Q: What is the target, and what are the starting sequences?

Target: MGDAMKRAGLLLVILLVATAQTTDFGQTRPGRTGTGGELVQDCTLYFEFLGRTGAGRDDTFDEDPFGMGYCAGLVRGVATVADSHLQNQVCLTNNATGPQAVWAVVQYLNNNPLTLSDPDAELVLRAMQSAFPCR

Starting nanobody: EVQLVESGGGLVQPGGSLTLSCAASGSTGPFLKMAWYRQAPGKKRELVAEISLLGKTYYMDSVKGRFTISRDNAKNSVYLQMNSLRAEDTAVYYCAAKDIDSESGDADHWGQGTLVTVSS

The predicted pose of the binder on its target:
């Protein structure tokens, strides 16, 4: 009797922990992992979308509006905060634009493939520091 | 100010090959896309091939399998390898580029053109 109730209580705790871990949104939509690997895919789609102007458009382009928006929003957010509040780390110059900042991120991620498991926002900051250093 | 300078045009026999090159100067960063256009006498300028910043390509139907576009972002250059040339490929070939932050139409910058003549 007591052992069955203790085993049921332990199984309930294990099941609650396992259930909580399986219901944590560490998966896709919206439970993305927030890594550099996801970010490079999102920012690649951003530039493929921008490049669709003109006669050369590929109407079969497989868009992911969430990923593209995530890339643009994350890069803009991190770059803006870093420039405004991290003055010794990032200095946006002159007419730096959103596409230029995203390009800096893509270049950084492609040149540093061993970092792709790192947090995406941290990688954005490193990319901004690399492309827009303070003088 | 951006300047595009084409080279590699000339006279070639049918079935021959040429490589066109275009180098950009005066740019502070890579272009969103680069392209080759051509214009034969009495015809409208037409898009031959284009390549995006990330390397995605487009080719007009009549040149698929014969022409290959490539780019070197470090040199701000674009190339057109033209194989199996035909008389119909005779035209002035223009390099074109679109700025990474451009919201305008097709191209922001144009070269002066290089003549390709395919003749016996």
């Amino acid at each position: 009797m007591g052992d069955a109730m203790k085993r049921a209580g332990l199984l309930l705790v294990i099941l609650l922990v396992a259930t909580a871990q399986t219901t944590d949104f560490g998966q896709t939509r919206p439970g993305r992992t927030g890594t550099g690997g996801e970010l490079v895919q999102d920012c690649t789609l951003y530039f493929e979308f921008l490049g669709r102007t003109g006669a050369g458009r590929d109407d079969t382009f497989d868009e992911d509006p969430f990923g593209m928006g995530y890339c643009a929003g994350l890069v803009r957010g991190v770059a803006t905060v870093a420039d405004s509040h991290l003055q010794n780390q990032v200095c946006l110059t002159n007419n730096a634009t959103g596409p230029q900042a995203v390009w800096a991120v893509v270049q950084y991620l492609n040149n540093n493939p061993l970092t792709l498991s790192d947090p995406d926002a941290e990688l954005v900051l490193r990319a901004m520091q690399s492309a827009f250093p303070c003088r | 100010e951006v300047q595009l300078v084409e080279s590699g045009g000339g006279l070639v026999q049918p079935g021959g090959s040429l490589t066109l090159s275009c180098a950009a100067s005066g740019s502070t960063g890579p272009f969103l896309k680069m392209a080759w256009y051509r214009q034969a006498p009495g015809k409208k300028r037409e898009l031959v091939a284009e390549i995006s910043l990330l390397g995605k390509t487009y080719y007009m139907d009549s040149v698929k399998g014969r022409f290959t576009i490539s780019r070197d972002n470090a040199k701000n250059s674009v190339y057109l390898q033209m194989n199996s040339l035909r008389a119909e490929d005779t035209a002035v070939y223009y390099c074109a580029a679109k700025d990474i932050d451009s919201e305008s139409g097709d191209a922001d910058h144009w070269g002066q053109g290089t003549l390709v003549t395919v003749s016996s």

A: The target is a bacterial protein containing a Rap1a immunity protein domain. Every structure and outcome here is computed, not measured.

Q: Where is the site?

A: It spans helical target residues, including T44, F47, E48, L50, G51, P99, Q100, W103 and V106, and the loop from R52 to D59. Numbering is sequential along each chain, with no antibody scheme. Each variant is built on, and compared with, the best design so far: the incumbent.

Q: Does E50Q/D106E affect how the nanobody binds?

A: It seems to: predicted binding weakens. The mutations remove a charge in CDR2 and lengthen an acidic side chain in CDR3. Neither the start nor this variant can be placed reliably on the target, so contacts offer no explanation.

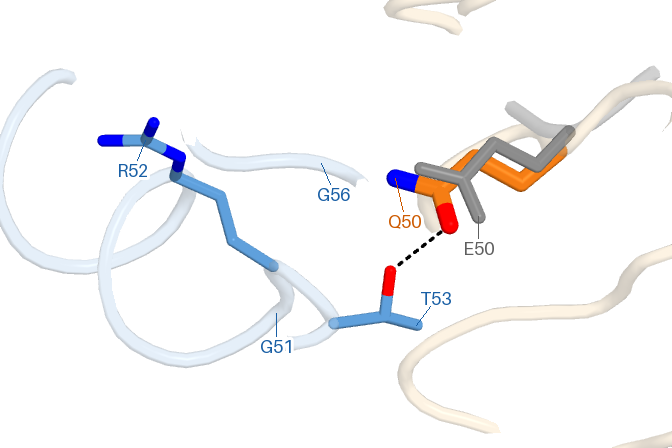
E50Q near target G51, R52, T53 and G56, with the old side chain gray, the new one orange and target residues blue. Throughout, dashed lines are the polar contacts of just the one model drawn; a bond that most other predictions lack is treated as absent in the text.

Q: Would K33N/L54T bind more weakly than the incumbent, or more strongly?

A: More strongly, by prediction, and it becomes the incumbent. A credible pose appears, with N33 in CDR1 grazing target G51, T53 and R57, and T54 in CDR2 resting against target F47 and E48. Removing a lysine near an arginine may ease repulsion, though neither mutation is tested alone.

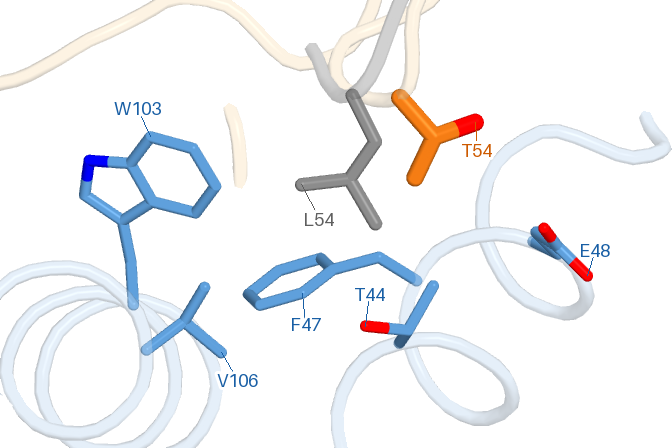
L54T with target T44, F47, E48, W103 and V106.

Q: Is the G29N/T54L version a better binder than the incumbent?

A: Yes, it is predicted to be better. The restored L54 lies against target F47, W103 and V106, a hydrophobic patch that plausibly suits leucine better than threonine. N29 in CDR1 brushes target Q100, where glycine had no stable contact.

The pose also shifts: binder L32 meets target F47, binder E50 meets target R52, and binder Y37 hydrogen-bonds to target T53, while binder P30 leaves target W103. The credit cannot be divided. The new incumbent is the start plus G29N/K33N.

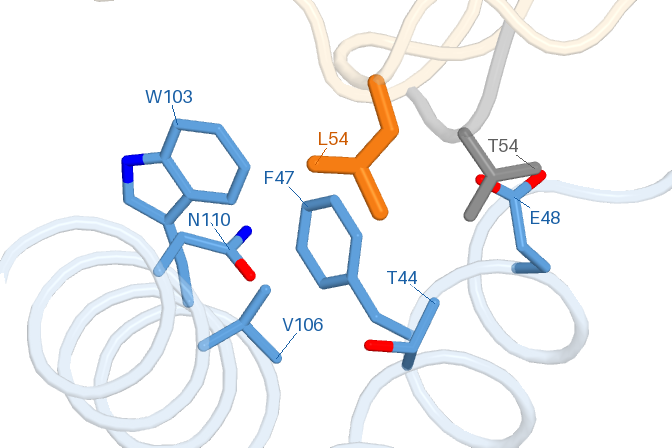
T54L with target T44, F47, E48, W103 and V106.

Q: Tell me whether L54R/Y58F affects binding.

A: Modelled binding weakens. R54 forms a salt bridge with target E48 and touches T44 and W103, but loses F47 and V106. Without its hydroxyl, CDR2 residue 58 gives up a hydrogen bond to target E48 and moves from R52 to A55, G56 and D59. Binder K56 gains polar contacts with target R52 and E63, apparently too little to compensate.

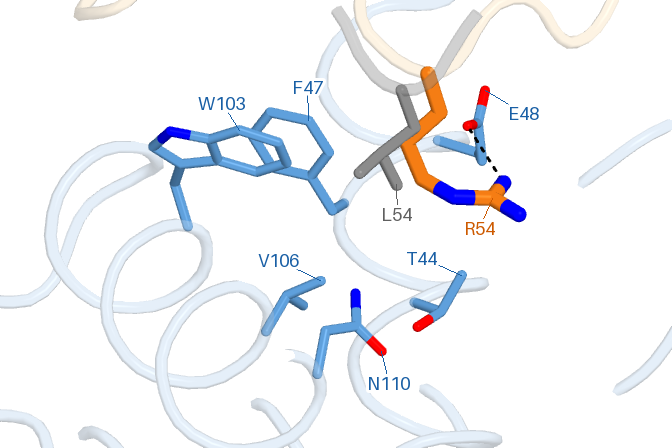
L54R with target T44, F47, E48, W103 and V106.

Q: Would E50Q/S104W bind more weakly or more strongly?

A: Far more weakly, the prediction says. Binder E50 has a salt bridge to target R52 and a hydrogen bond to T53, whereas neutral Q50 only bonds to the T53 backbone. In CDR3, W104 loses serine's backbone hydrogen bond to target R57. Binder K98 also lets go of target L50, and binder K56 ends up near the like-charged target R52.

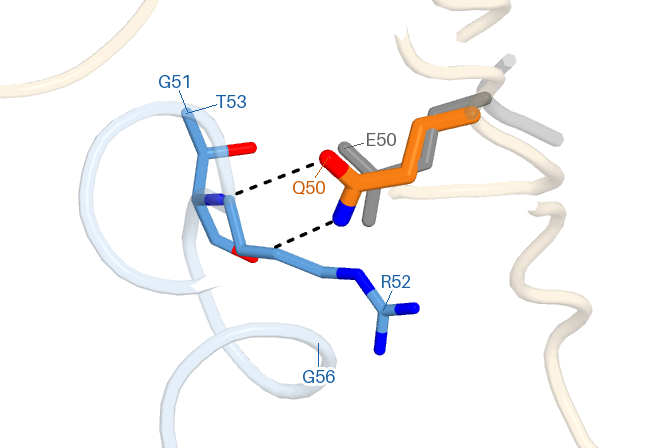
E50Q with target G51, R52, T53 and G56.

Q: Does K98E/I100Y make a better binder?

A: No, a far poorer one is predicted, with no reliable pose. In the incumbent's CDR3, K98 hydrogen-bonds to the backbone of target L50, and I100 sits against target Q100 and W103. Glutamate might seem suited to the nearby target R57, but it cannot donate lysine's hydrogen bond. Tyrosine may also be too bulky.

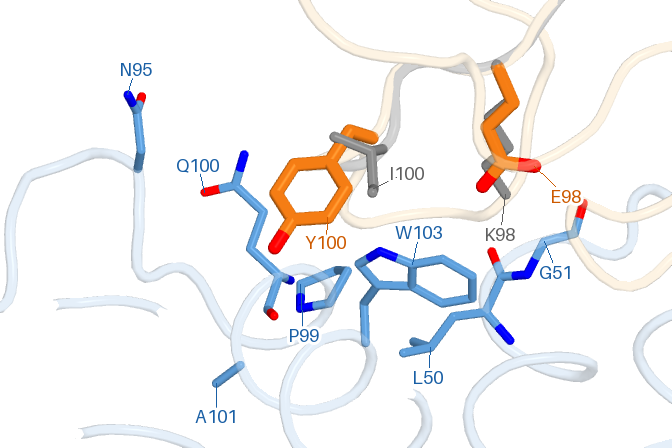
K98E/I100Y laid onto the earlier design's pose, with target L50, G51, P99, Q100 and W103.

Q: Does E50I/S104T change binding?

A: It seems to: predicted binding falls sharply, and the placement becomes uncertain. Isoleucine cannot reproduce binder E50's polar links to target R52 and T53. Threonine adds a branch where binder S104 bonds to target R57, which could also matter.

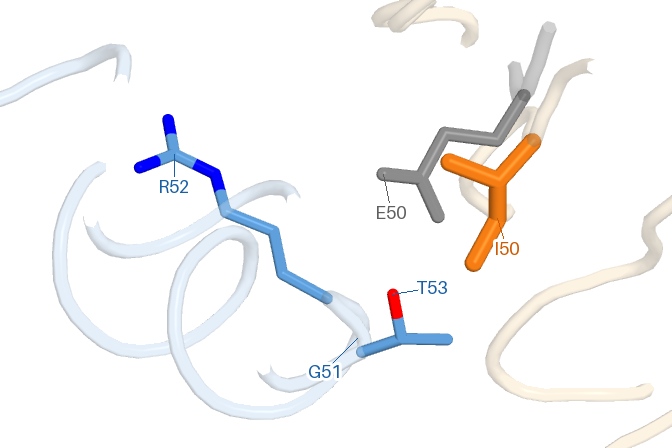
E50I with target G51, R52 and T53.

Q: Would N33F/L53M be weaker or stronger?

A: Much weaker, as modelled, with no trustworthy pose. The incumbent's N33 hydrogen-bonds to the backbone of target G51, and its L53 nestles against target F47 and W103. Phenylalanine cannot make that bond and needs more room, while methionine may fit the aromatic rings less well.

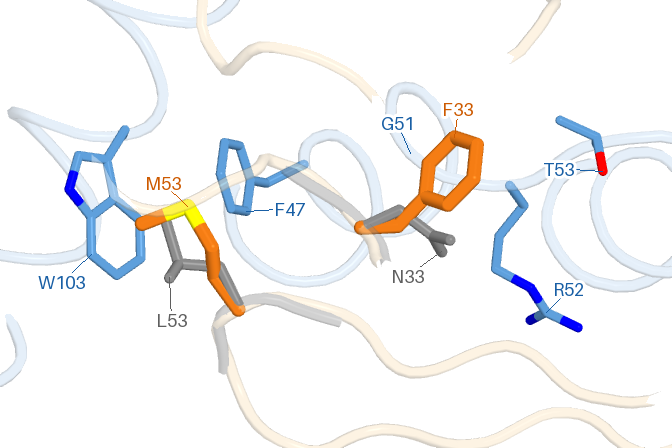
N33F/L53M with target F47, G51, R52, T53 and W103.

Q: Is K98D/D106Y better than the incumbent?

A: No, it is expected to bind far worse, and it finds no convincing placement. Aspartate lacks both the reach and the donor group that binder K98 offers target L50. Binder D106 only skims target T53, but a large ring there could contribute to the loss.

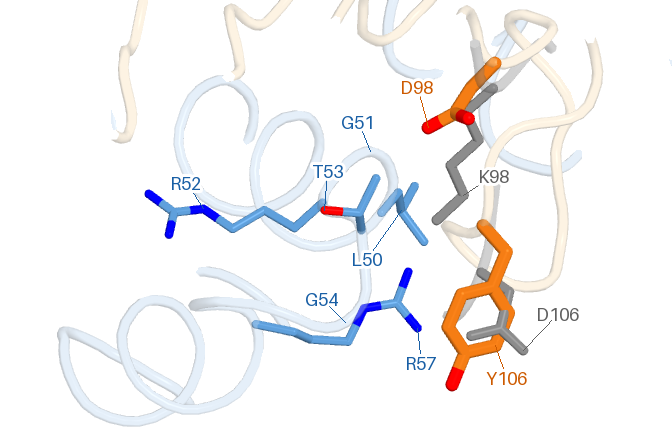
K98D/D106Y with target L50, G51, T53 and R57.

Q: Tell me whether K98L/G105W makes a difference.

A: Computed binding weakens greatly, leaving the pose unresolved. Leucine removes the positive charge near target R57, but also the hydrogen bond to target L50. Binder G105 lies lightly along target R52, T53, G54 and R57, where tryptophan may not fit.

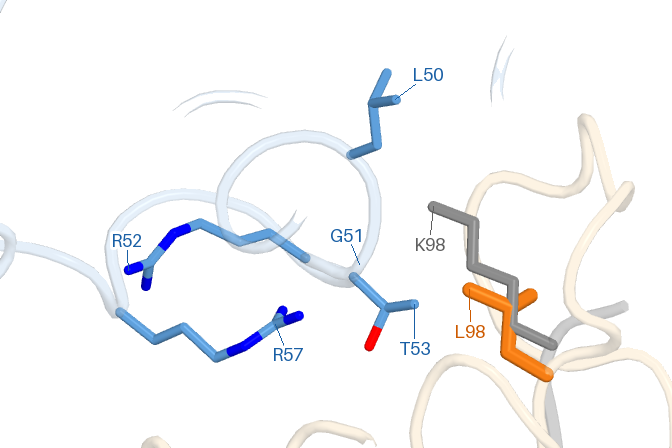
K98L with target L50, G51, R52, T53 and R57.

Q: Would K98R/E103D bind more weakly or more strongly?

A: More weakly, by prediction. R98 keeps the bond to the backbone of target L50 and adds others to G51 and R52, though it remains near target R57. The shorter D103 in CDR3 loses glutamate's contact with target P99. Either mutation could be responsible, and extra hydrogen bonds do not guarantee a gain.

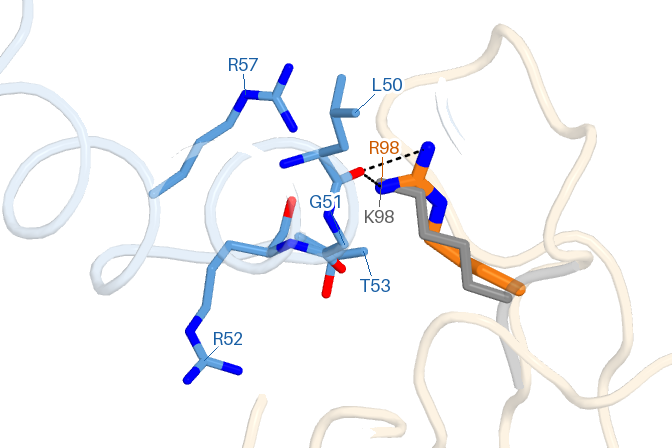
K98R with target L50, G51, R52, T53 and R57.

Q: Is the Y58F/S102P version a better binder?

A: No, it is modelled as far poorer, without a dependable pose. Phenylalanine lacks the hydroxyl that links binder Y58 to target E48. Binder S102 only grazes target L50 and P99, but proline restricts the backbone and might reshape CDR3.

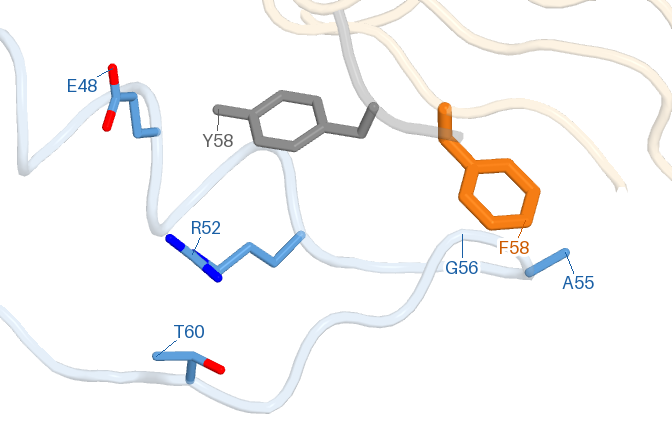
Y58F with target E48, R52, A55, G56 and T60.

Q: Does S52F/I100L affect binding?

A: Predicted binding drops steeply. In CDR2, F52 trades serine's hydrogen bond to target E48 for packing against E48, G51 and R52. Binder E50 stops packing against target R52, although binder K56 gains a salt bridge to target E48. L100 keeps target Q100 and W103 and adds F47, so the phenylalanine is the likelier cause, though that is an inference.

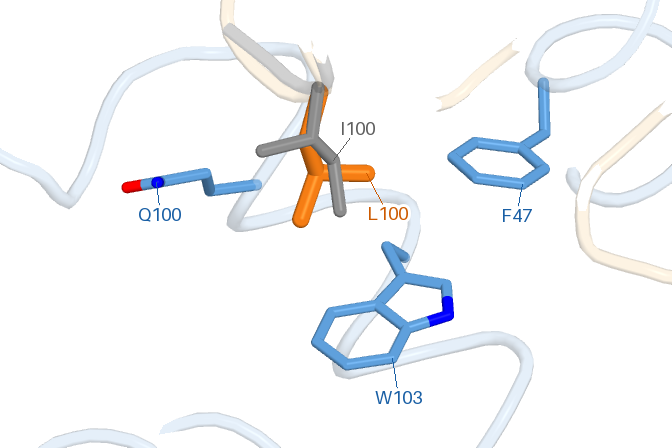
I100L with target F47, Q100 and W103.

Q: Would S52R/D106F be weaker or stronger?

A: Far weaker in the prediction, with no settled pose. Arginine could in principle pair with target E48, but it is much larger than serine and brings positive charge toward target R52. F106 also replaces an acid near target T53, on a loop bearing two arginines.

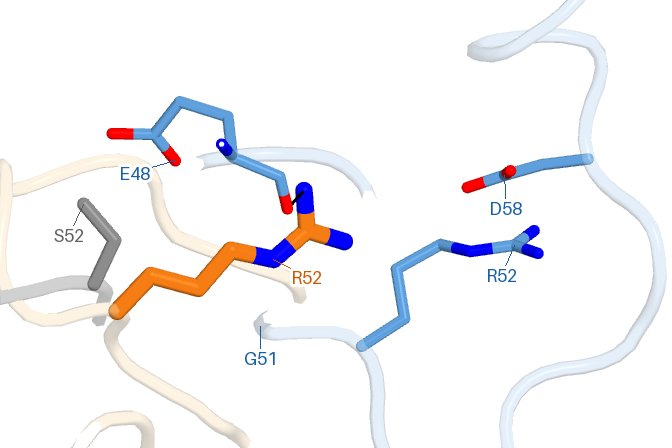
S52R with target E48, G51, R52 and D58.

Q: Does N29S/S102K make a better binder than the incumbent?

A: No, it is predicted to be poorer. S29 brushes target Q100 just as asparagine does, while K102 loses serine's light contact with target L50 and P99. Binder P30 gains target W103, and binder L54 swaps target V106 for T44. Binder Y37 loses its bond to target T53, and binder E50 its packing against target R52, so a looser hold on the loop may be the cost.

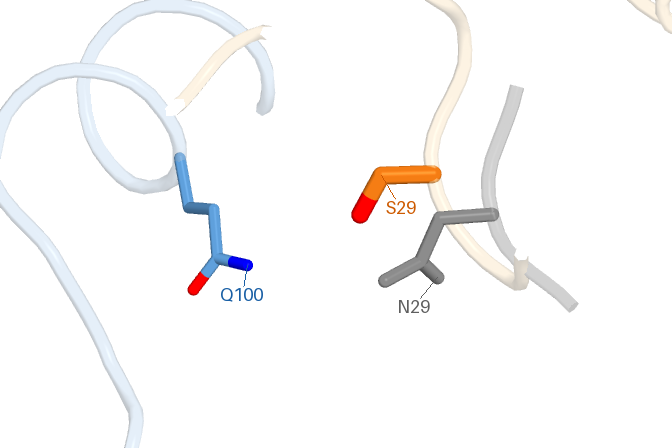
N29S with target Q100.

Q: Tell me whether I100M/A107F affects binding.

A: It seems to: predicted binding improves, and both mutations are kept. M100 retains target Q100 and W103 and also reaches P99. F107, also in CDR3, rests against target T53, which alanine scarcely reached.

Binder P30 gains target W103, and framework L47 meets target G56 and R57. Binder K98 is no longer close to target R57. These changes apparently outweigh losing binder Y37's bond to target T53 and binder E50's packing against target R52, though neither mutation can be credited alone.

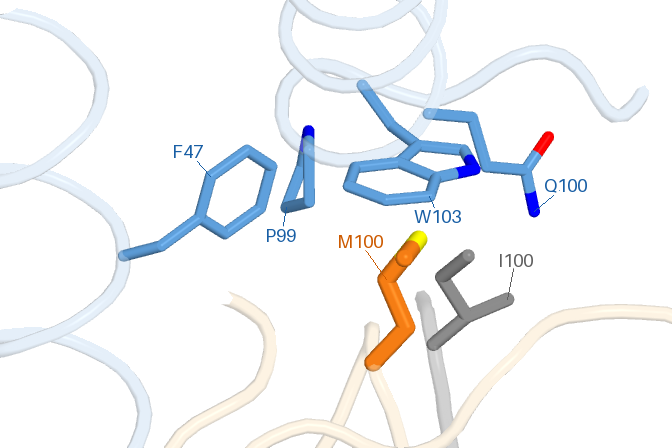
I100M with target F47, P99, Q100 and W103.

Q: Which design ranks highest overall?

A: The start plus G29N/K33N/I100M/A107F. It is predicted to bind far better than the start, with moderate confidence in the interface.

Its sequence: EVQLVESGGGLVQPGGSLTLSCAASGSTNPFLNMAWYRQAPGKKRELVAEISLLGKTYYMDSVKGRFTISRDNAKNSVYLQMNSLRAEDTAVYYCAAKDMDSESGDFDHWGQGTLVTVSS

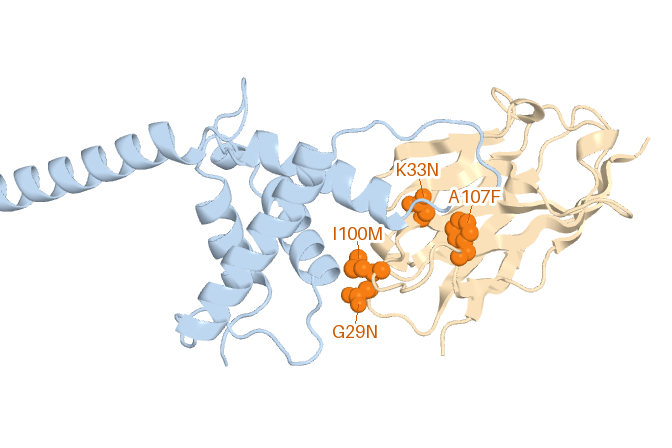
The whole final complex, with the target pale blue, the binder pale orange and side chains that differ from the start as orange spheres.

Q: What does this target want from a binder?

A: The predictions favor hydrophobic cover for the helices around target F47 and W103, supplied by binder P30, L32, L53, L54 and M100. Beside that patch, they favor hydrogen-bond donors for the target backbone: binder N33 for G51 and binder K98 for L50.

Along the target loop, binder E50 supplies an acid for R57, binder Y58 hydrogen-bonds to D58, and binder L47 and F107 add nonpolar packing. Elsewhere, binder D101 bonds to target T97 and Q100.

They disfavor replacing binder E50 or K98, removing the Y58 hydroxyl, putting arginine at binder position 54, and adding bulk at binder positions 33, 52, 104 or 105. Because the mutations come in pairs, each of these single-position lessons remains an inference.